The target is a Roadblock/LAMTOR2 domain-containing protein from Archaea, and the binder is a nanobody of 117 residues.

Target sequence: MVSRENIDSVRESMDSFLKSIFGNSLMLWVLVTREGYEVLGNSNNDVLYKQVMSATMSYIYVTAHKSLKRFLGNVHVYSVVVNIRHSDKDYSAVVMFHPLFFLVMMFEREALCKFTENEKEIERALSSHVGRLFTKK

Starting nanobody: QVQLQESGGGLVQAGGSLRLSCAASGSIERFAYFGWYRQAPGKQRELVAVITSAGTMYADSVKGRFTISRDNAKNTVYLQMDSLRPEDTAVYYCNAQESGYYGESYWGQGTQVTVSS

Co-folded model of the target and the binder:
């Protein structure tokens, strides 16, 4: 019996997990549809970055995936990283594939090594947390 | 190549109920998930509900009032909307996401739901 608080519990758990990896470098995370519509994300309202990054990174993933499939055939794009300089500071934006929803993240560029070192753990956590969003029939 | 057709929208008084249907032109078992989204005038499209083989998910604003379900034999997904409020007024869109890495996303044309106070 878990109905109403599942989403908030999952948000809190995902937020804590990503913060354990990225600390204060983490600026945003959001689960999105293929079109970039938000399903769930961190509560901190950097509204501009979250909406823009969601739409942009979703588009980049889909475009890259289709192009690479057309050229290479059976290929799995499990993530895309975009490194950005904005207002004299460097950031990384990441989109990670999941069969149901993409995970979009943005963090300070110096934390990119933490992403690469923990990518499989993040992927497993993503799958676990997405599964928790759904209430059994 | 899959067509999705929503139906069941209309005008209803607050506190009333409507049942939306989304009929697919082919088997719905090949999809990873189905969803209902809505868009009110001047707002972005927002999630209402999602159904997968593993279960269901609802937006907080509709939890306890709306129920998503599917009938694989009829290739149809439903949204039962109870205790409707004026803020539920929107165009409701059915969405289907194919399974697999390169799966396509399909959207219906939308059905209008208007809840009068």
């Amino acid at each position: 019996m878990v109905s109403r608080e599942n989403i908030d519990s999952v948000r809190e758990s995902m937020d804590s997990f990503l913060k354990s990896i990225f600390g204060n470098s983490l600026m945003l995370w959001v689960l999105v549809t293929r079109e970039g519509y938000e399903v769930l994300g961190n509560s901190n309202n950097d509204v501009l970055y979250k909406q823009v990054m969601s739409a942009t990174m979703s588009y980049i993933y889909v475009t890259a995936h289709k192009s690479l499939k057309r050229f290479l055939g059976n290929v799995h794009v499990y993530s895309v990283v975009v490194n950005i300089r904005h207002s004299d500071k460097d950031y990384s934006a990441v989109v990670m594939f999941h069969p149901l929803f993409f995970l979009v993240m943005m963090f300070e560029r110096e934390a990119l090594c933490k992403f690469t070192e923990n990518e499989k753990e993040i992927e497993r956590a993503l799958s676990s947390h997405v599964g928790r969003l759904f209430t059994k029939k | 190549q899959v067509q999705l057709q929503e139906s069941g929208g209309g005008l209803v008084q607050a506190g009333g109920s409507l049942r939306l249907s989304c009929a697919a032109s082919g088997s719905i078992e090949r999809f990873a998930y189905f969803g209902w989204y809505r868009q009110a005038p001047g707002k972005q499209r927002e999630l209402v509900a999602v159904i997968t083989s593993a279960g269901t998910m609802y937006a907080d604003s509709v939890k306890g009032r709306f129920t998503i379900s599917r009938d694989n034999a009829k290739n149809t997904v439903y949204l039962q909307m109870d205790s409707l409020r004026p803020e539920d007024t929107a165009v409701y869109y059915c969405n289907a996401q194919e399974s697999g890495y390169y799966g396509e996303s399909y959207w219906g044309q939308g059905t209008q739901v208007t809840v009068s106070s």

The site spans the target's loops around Arg34 and Leu100, a helix carrying Val62 and His65, and the C-terminal stretch from Leu133 to Lys137. Both chains are numbered sequentially, so nanobody positions follow no antibody numbering scheme. Every structure and outcome here is computed, with no measurements behind it. Each step mutates the best nanobody so far, called the reference, and is compared with it.

What is the predicted effect of Ala32Val/Thr52Met on binding? Negative. In CDR1, Ala32 only grazes the target's Pro99 and Leu100, while Thr52 in CDR2 rests against the target's Leu100 and Phe134. Both replacements are bulkier and may crowd this patch, but the variant has no reliable pose to check that against.

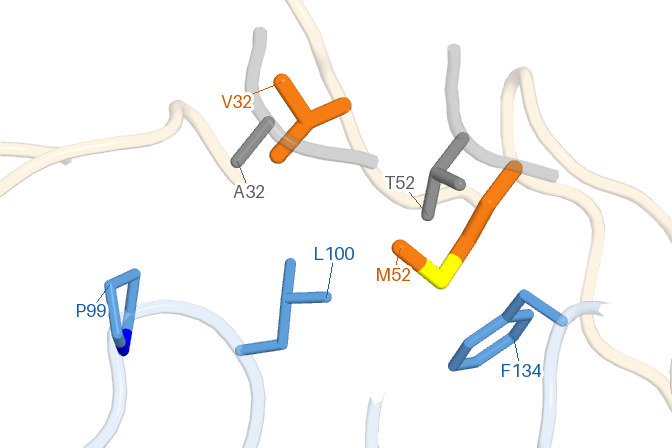
Ala32Val/Thr52Met by the target's Pro99, Leu100 and Phe134, with old side chains gray, new ones orange and target residues blue. Only one of the repeated predictions is pictured each time, with dashes for its possible hydrogen bonds; a bond that most other predictions lack is treated as absent in the text.

What does Ala54Arg/Gly55Glu do to predicted affinity? It lowers it sharply. These small CDR2 residues lightly touch the target's tail, from Phe134 to Lys136. With two long, charged side chains in their place, the complex cannot be modelled with confidence. The loop may need to stay compact here.

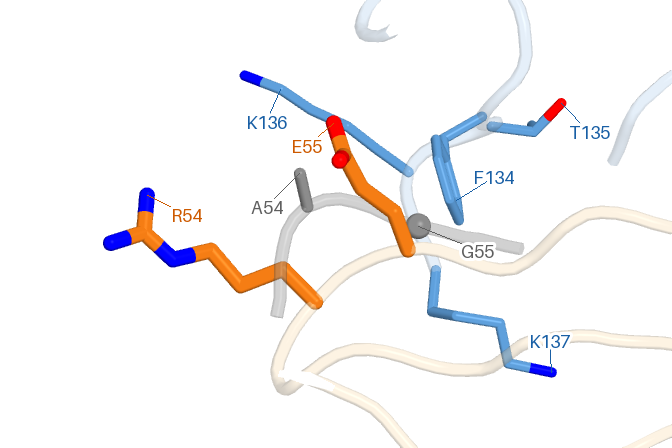
Ala54Arg/Gly55Glu beside the target's tail, Phe134 to Lys137.

Does Gly55Phe/Glu104Asn gain or sacrifice binding strength? It sacrifices it, by prediction. A large ring replaces the glycine near the target's Phe134 and Thr135, and CDR3 gives up the charge that formed a salt bridge with the target's Lys66. No trustworthy pose emerges, and either mutation could be responsible.

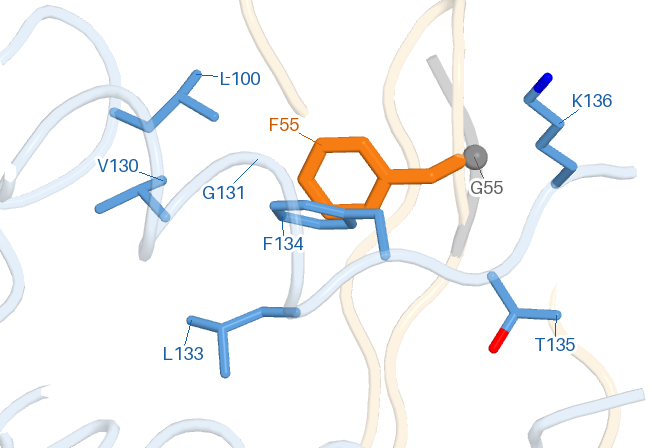
Gly55Phe laid onto the earlier pose, near the target's Leu133, Phe134 and Thr135.

What's the call on Thr56Tyr/Met57Leu: keep, cut or indifferent? Keep; predicted binding improves, and this becomes the reference. Tyr56 retains threonine's backbone-to-backbone hydrogen bond with the target's Thr135 and adds packing against Thr135 and Lys137. Leu57 stays on the target's Leu133 and Phe134 and trades Val39 for Ile7, while the nanobody's Thr52 loses touch with the target's Leu100. A broad ring along the tail and a branched side chain in a greasy patch are both plausible gains, though their shares cannot be separated.

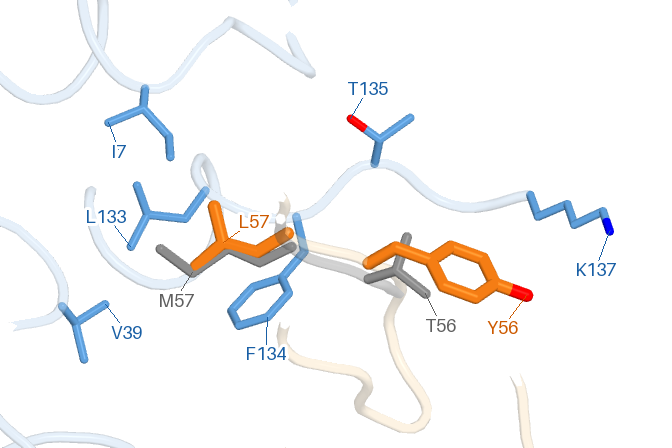
Thr56Tyr/Met57Leu among the target's Ile7, Val39, Leu133, Phe134, Thr135 and Lys137.

Consider Ala54Gly: does it raise, lower or preserve binding? It raises predicted binding and joins the reference. Ala54 merely brushes the target's Lys136, whereas Gly54 forms a backbone-to-backbone hydrogen bond with Lys137. Glycine can adopt backbone angles that other residues resist, which probably lets CDR2 meet the tail. The gain comes despite a lost contact between framework Leu47 and the target's Val39.

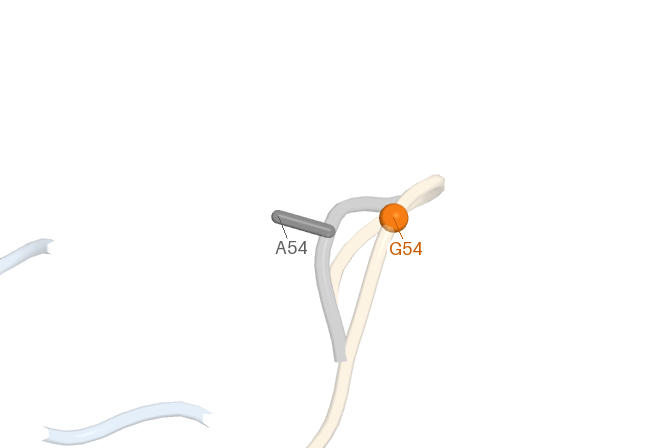
Ala54Gly, with no target residue close enough to be drawn.

What is the effect of Tyr33Asp/Ser105Thr? Strongly negative in the prediction, with no dependable pose. In the reference, CDR1's Tyr33 lies against the target's Leu100 and Phe101 and hydrogen bonds to the Leu100 backbone. CDR3's Ser105 touches the target's Arg34 and hydrogen bonds to Glu35. A short, charged aspartate seems a poor substitute for a ring on a hydrophobic surface, though threonine's extra methyl group may also matter.

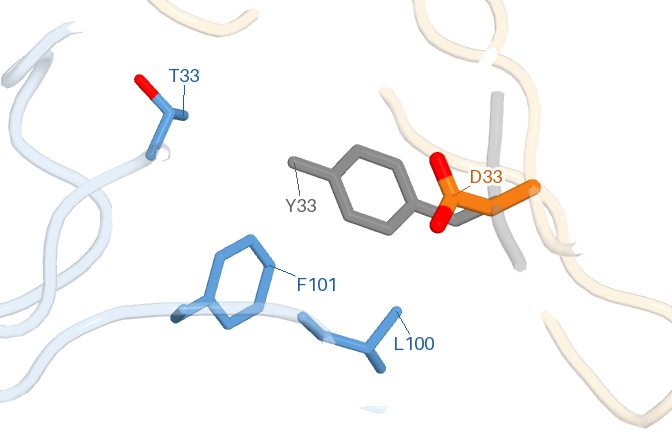
Tyr33Asp near the target's Thr33, Leu100 and Phe101.

What does Gly55Glu/Tyr102Arg do to affinity? It is predicted to lower it. Glu55 packs along the target's Phe134 to Lys136, which glycine hardly touched. In CDR3, Arg102 keeps tyrosine's contacts with the target's His65 and Lys69, but loses the packing and backbone hydrogen bond at Val75 and bonds to Asn74 instead. It also brings a positive charge close to Lys69, so repulsion may contribute.

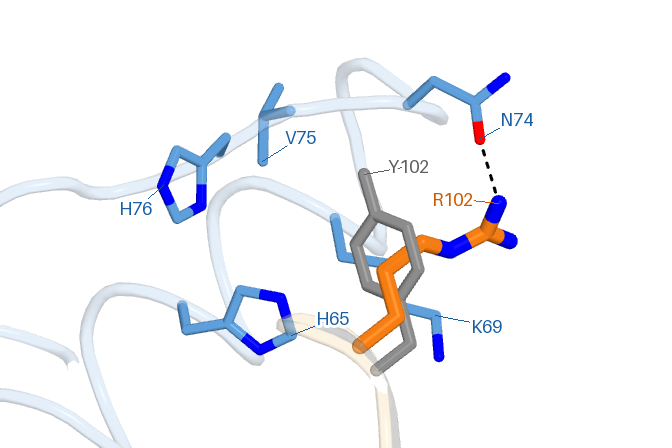
Tyr102Arg among the target's His65, Lys69, Asn74 and Val75.

Does Gly103Glu/Ser105Ala gain or sacrifice binding strength? It sacrifices a great deal of predicted strength. Gly103 in CDR3 has no steady partner, and Glu103 gains a salt bridge with the target's Lys69. But Ala105 lacks the hydroxyl that bonded to the target's Glu35, and the nanobody's Tyr33 and Tyr102 both lose hydrogen bonds to the target's backbone. The new charge pair apparently cannot make up for these losses.

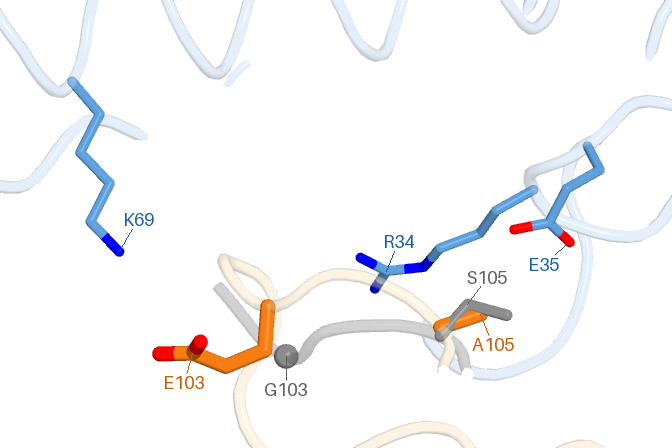
Gly103Glu/Ser105Ala with the target's Arg34, Glu35 and Lys69.

Keep, cut or indifferent on Tyr56Thr/Gln97Asn? Cut; predicted binding is far worse. The first mutation removes the ring lying on the target's Thr135 and Lys137, and the second shortens a CDR3 side chain that rests on the target's Arg34. The model finds no convincing pose. Since the starting design docked with Thr56, that reversal may not be the whole explanation.

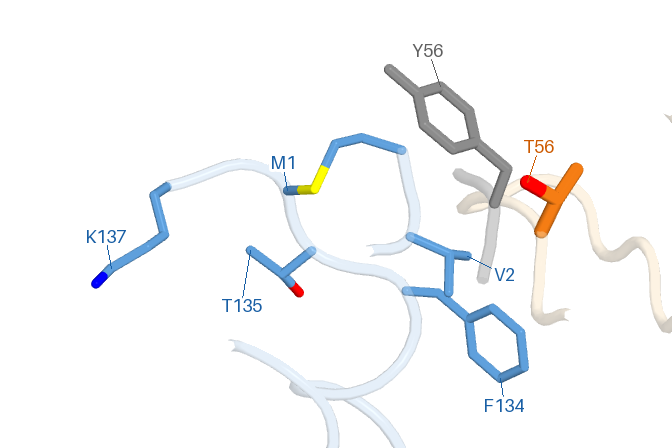
Tyr56Thr near the target's Phe134, Thr135 and Lys137.

Consider Leu57Glu: does binding rise, fall or hold? It falls steeply in the prediction, and the pose becomes uncertain. Leu57 nestles among the target's Ile7, Leu133 and Phe134. Both methionine and leucine are accommodated at this position, so the likely problem is the cost of taking a charged group out of water and placing it among nonpolar side chains.

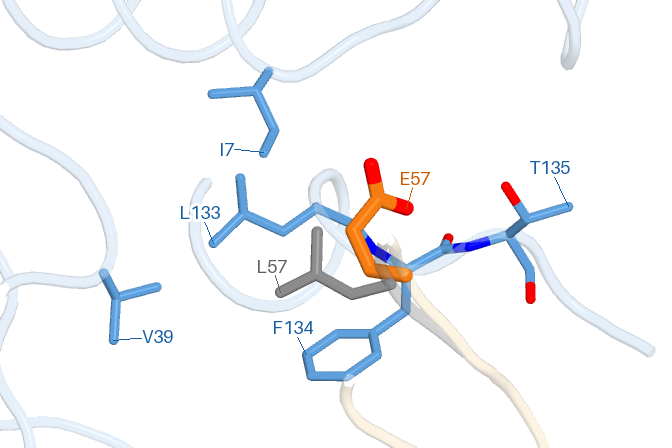
Leu57Glu laid onto the earlier pose, among the target's Ile7, Val39, Leu133 and Phe134.

What is the predicted effect of Thr52Asp/Tyr102Phe? Strongly negative. Asp52 still touches the target's Phe134, but now presents a charge to that ring. Phe102 keeps packing against the target's His65, Lys69 and Val75, while losing the Asn74 contact and the hydrogen bond to the Val75 backbone. Framework Leu47 regains the target's Val39. Most contacts survive, so the drop may reflect a misplaced charge, a missing hydroxyl or both.

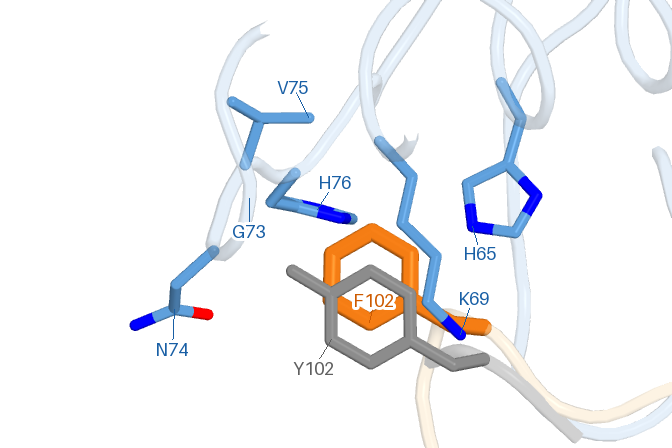
Tyr102Phe beside the target's His65, Lys69, Asn74 and Val75.

What does Tyr101Asn/Glu104Tyr do to affinity? It raises predicted affinity, and the pair enters the reference. Tyr101 had rested on the target's His76 and Phe97, whereas Asn101 makes a backbone hydrogen bond to Arg34. Glu104, by now scarcely touching the target's Lys66, becomes a tyrosine packed against Arg34, Glu35 and Val62.

The neighbors shift too. The nanobody's Tyr102 gives up the target's Lys69 and its bond to Val75, gaining packing on Tyr61 and a hydrogen bond to His76. Its Gln97 bonds to the backbone of the target's Pro99, while its Tyr33 loses the bond to Leu100. The benefit seems to come from reseating CDR3, and neither mutation can claim it alone.

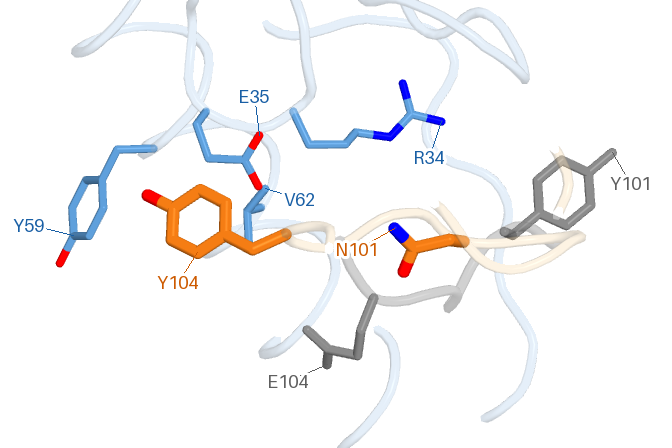
Tyr101Asn/Glu104Tyr near the target's Arg34, Glu35, Tyr59 and Val62, with the old binder laid onto the new pose.

Does Gly55Asp gain or sacrifice binding strength? The predicted sacrifice is large. Asp55 packs against the target's Phe134 and Lys136, more contact than glycine made. However, Gly54 loses its backbone bond to the target's Lys137, Tyr56 stops packing on Thr135, and Asn101 loses its bond to Arg34. Glycine at 55 probably matters for the loop shape that positions its neighbors, which also fits the results with glutamate and phenylalanine.

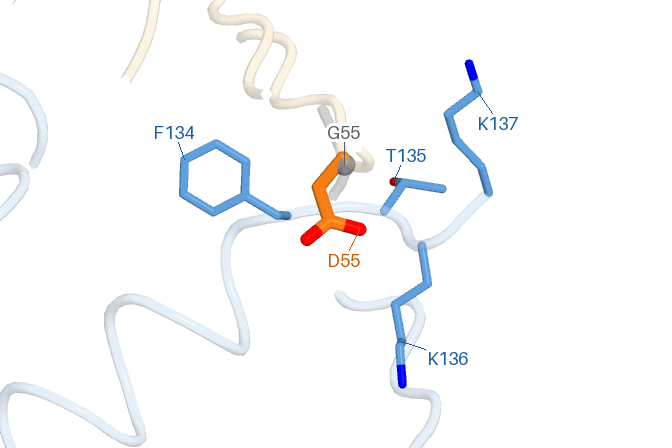
Gly55Asp against the target's tail, Phe134 to Lys137.

What's the call on Ser105Gly: keep, cut or indifferent? Cut; modelled binding worsens. Ser105 holds the target's Glu35 with hydrogen bonds from both backbone and side chain, and Gly105 makes only glancing contact. With no second mutation involved, this suggests that serine's grip on the carboxylate is worth having.

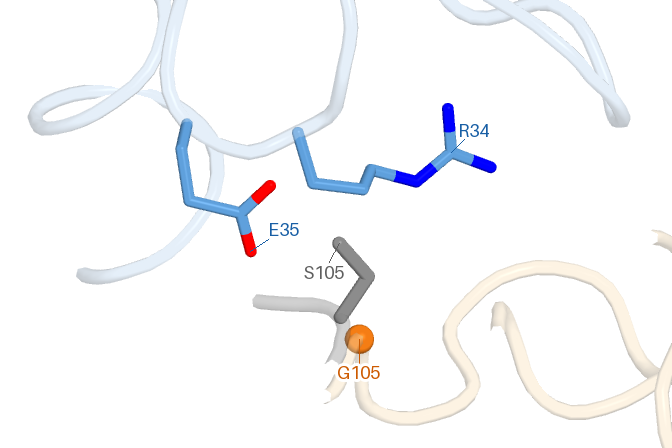
Ser105Gly beside the target's Arg34 and Glu35.

Consider Gly54Ala/Ser105Pro: does it raise, lower or preserve binding? It lowers predicted binding a great deal. Returning to Ala54 forfeits the backbone bond to the target's Lys137. Pro105 touches the target's Arg34, but has neither a hydroxyl nor a backbone NH to offer Glu35. Both losses agree with the single mutations at these positions, so both probably contribute.

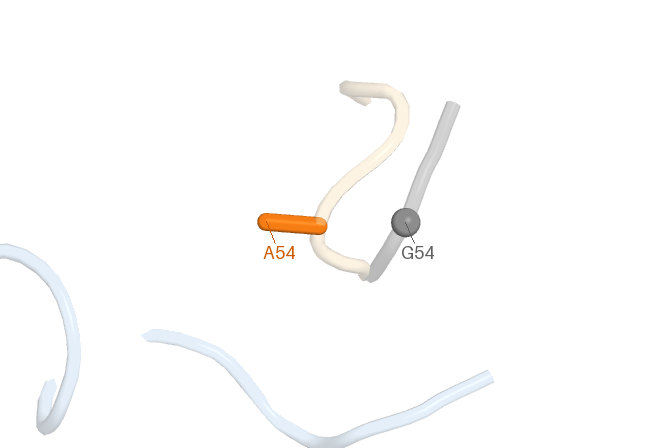
Gly54Ala, with no target residue near enough to appear.

What is the effect of Gly103Asp? Negative, as computed. Gly103 just skims the target's Arg34 and Val62, while Asp103 hydrogen bonds to His65 and packs against His65 and Lys66. Next door, Tyr102 leaves the target's Tyr61 and His65 for Pro99 and Arg34, and Asn101 loses its bond to Arg34. As with glutamate here, the new contacts seem to come at the expense of better ones nearby.

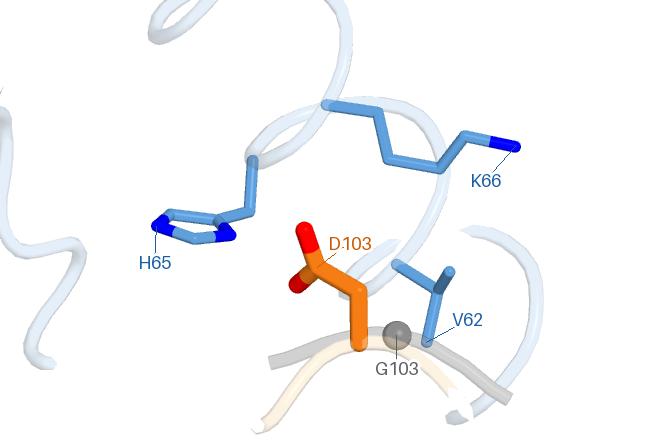
Gly103Asp near the target's Val62, His65 and Lys66.

What does Gly55Asp/Leu57Met do to predicted affinity? It lowers it greatly. Asp55 again meets the target's Phe134 and Lys136, while Met57 keeps Leu133 and Phe134 but misses Ile7. In CDR3, Asn101 and Tyr104 both let go of the target's Arg34, and Tyr104 also loses Glu35. Gly55Asp alone already causes a large drop, so methionine's share is unclear.

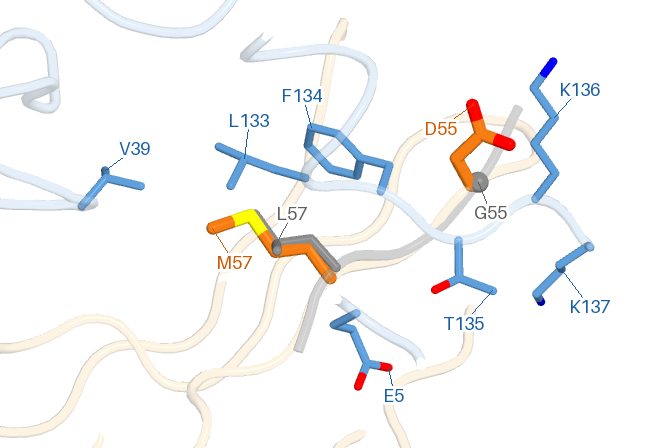
Gly55Asp/Leu57Met with the target's Val39, Leu133, Phe134 and Lys136.

The best design overall carries Ala54Gly/Thr56Tyr/Met57Leu/Tyr101Asn/Glu104Tyr. It is predicted to bind far better than the starting nanobody, with a confidently modelled interface.

Final nanobody: QVQLQESGGGLVQAGGSLRLSCAASGSIERFAYFGWYRQAPGKQRELVAVITSGGYLYADSVKGRFTISRDNAKNTVYLQMDSLRPEDTAVYYCNAQESGNYGYSYWGQGTQVTVSS

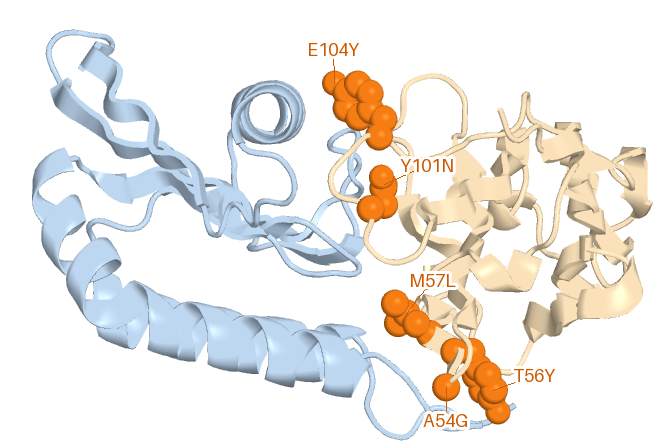
The final complex, with the target pale blue, the binder pale orange and the side chains that differ from the start as orange spheres.

So what does this target want? Along its tail, the predictions favor a CDR2 that pairs backbone to backbone with Thr135 and Lys137, using glycines at 54 and 55 and a tyrosine at 56. They favor a nonpolar side chain, leucine in the best design, at 57 against the target's Ile7, Leu133 and Phe134. Thr52 and Tyr33 cover the target's Phe134, Leu100 and Phe101, though both were only changed alongside other residues.

In CDR3, the predictions favor Asn101 together with Tyr104 against the target's Arg34 region, Tyr102 by its Tyr61, His65 and His76, glycine at 103, and a serine at 105 to hydrogen bond with its Glu35. The framework's Tyr37, Arg45 and Trp107 also lean on the target's Thr33 to Tyr37 loop, but were never varied.

The changes the predictions disfavor are charges on the hydrophobic patches, side chains at the loop glycines, and the loss of serine's hydrogen bonds at 105. A new contact, even a salt bridge, seems to be a poor trade when it pulls neighboring residues off the target.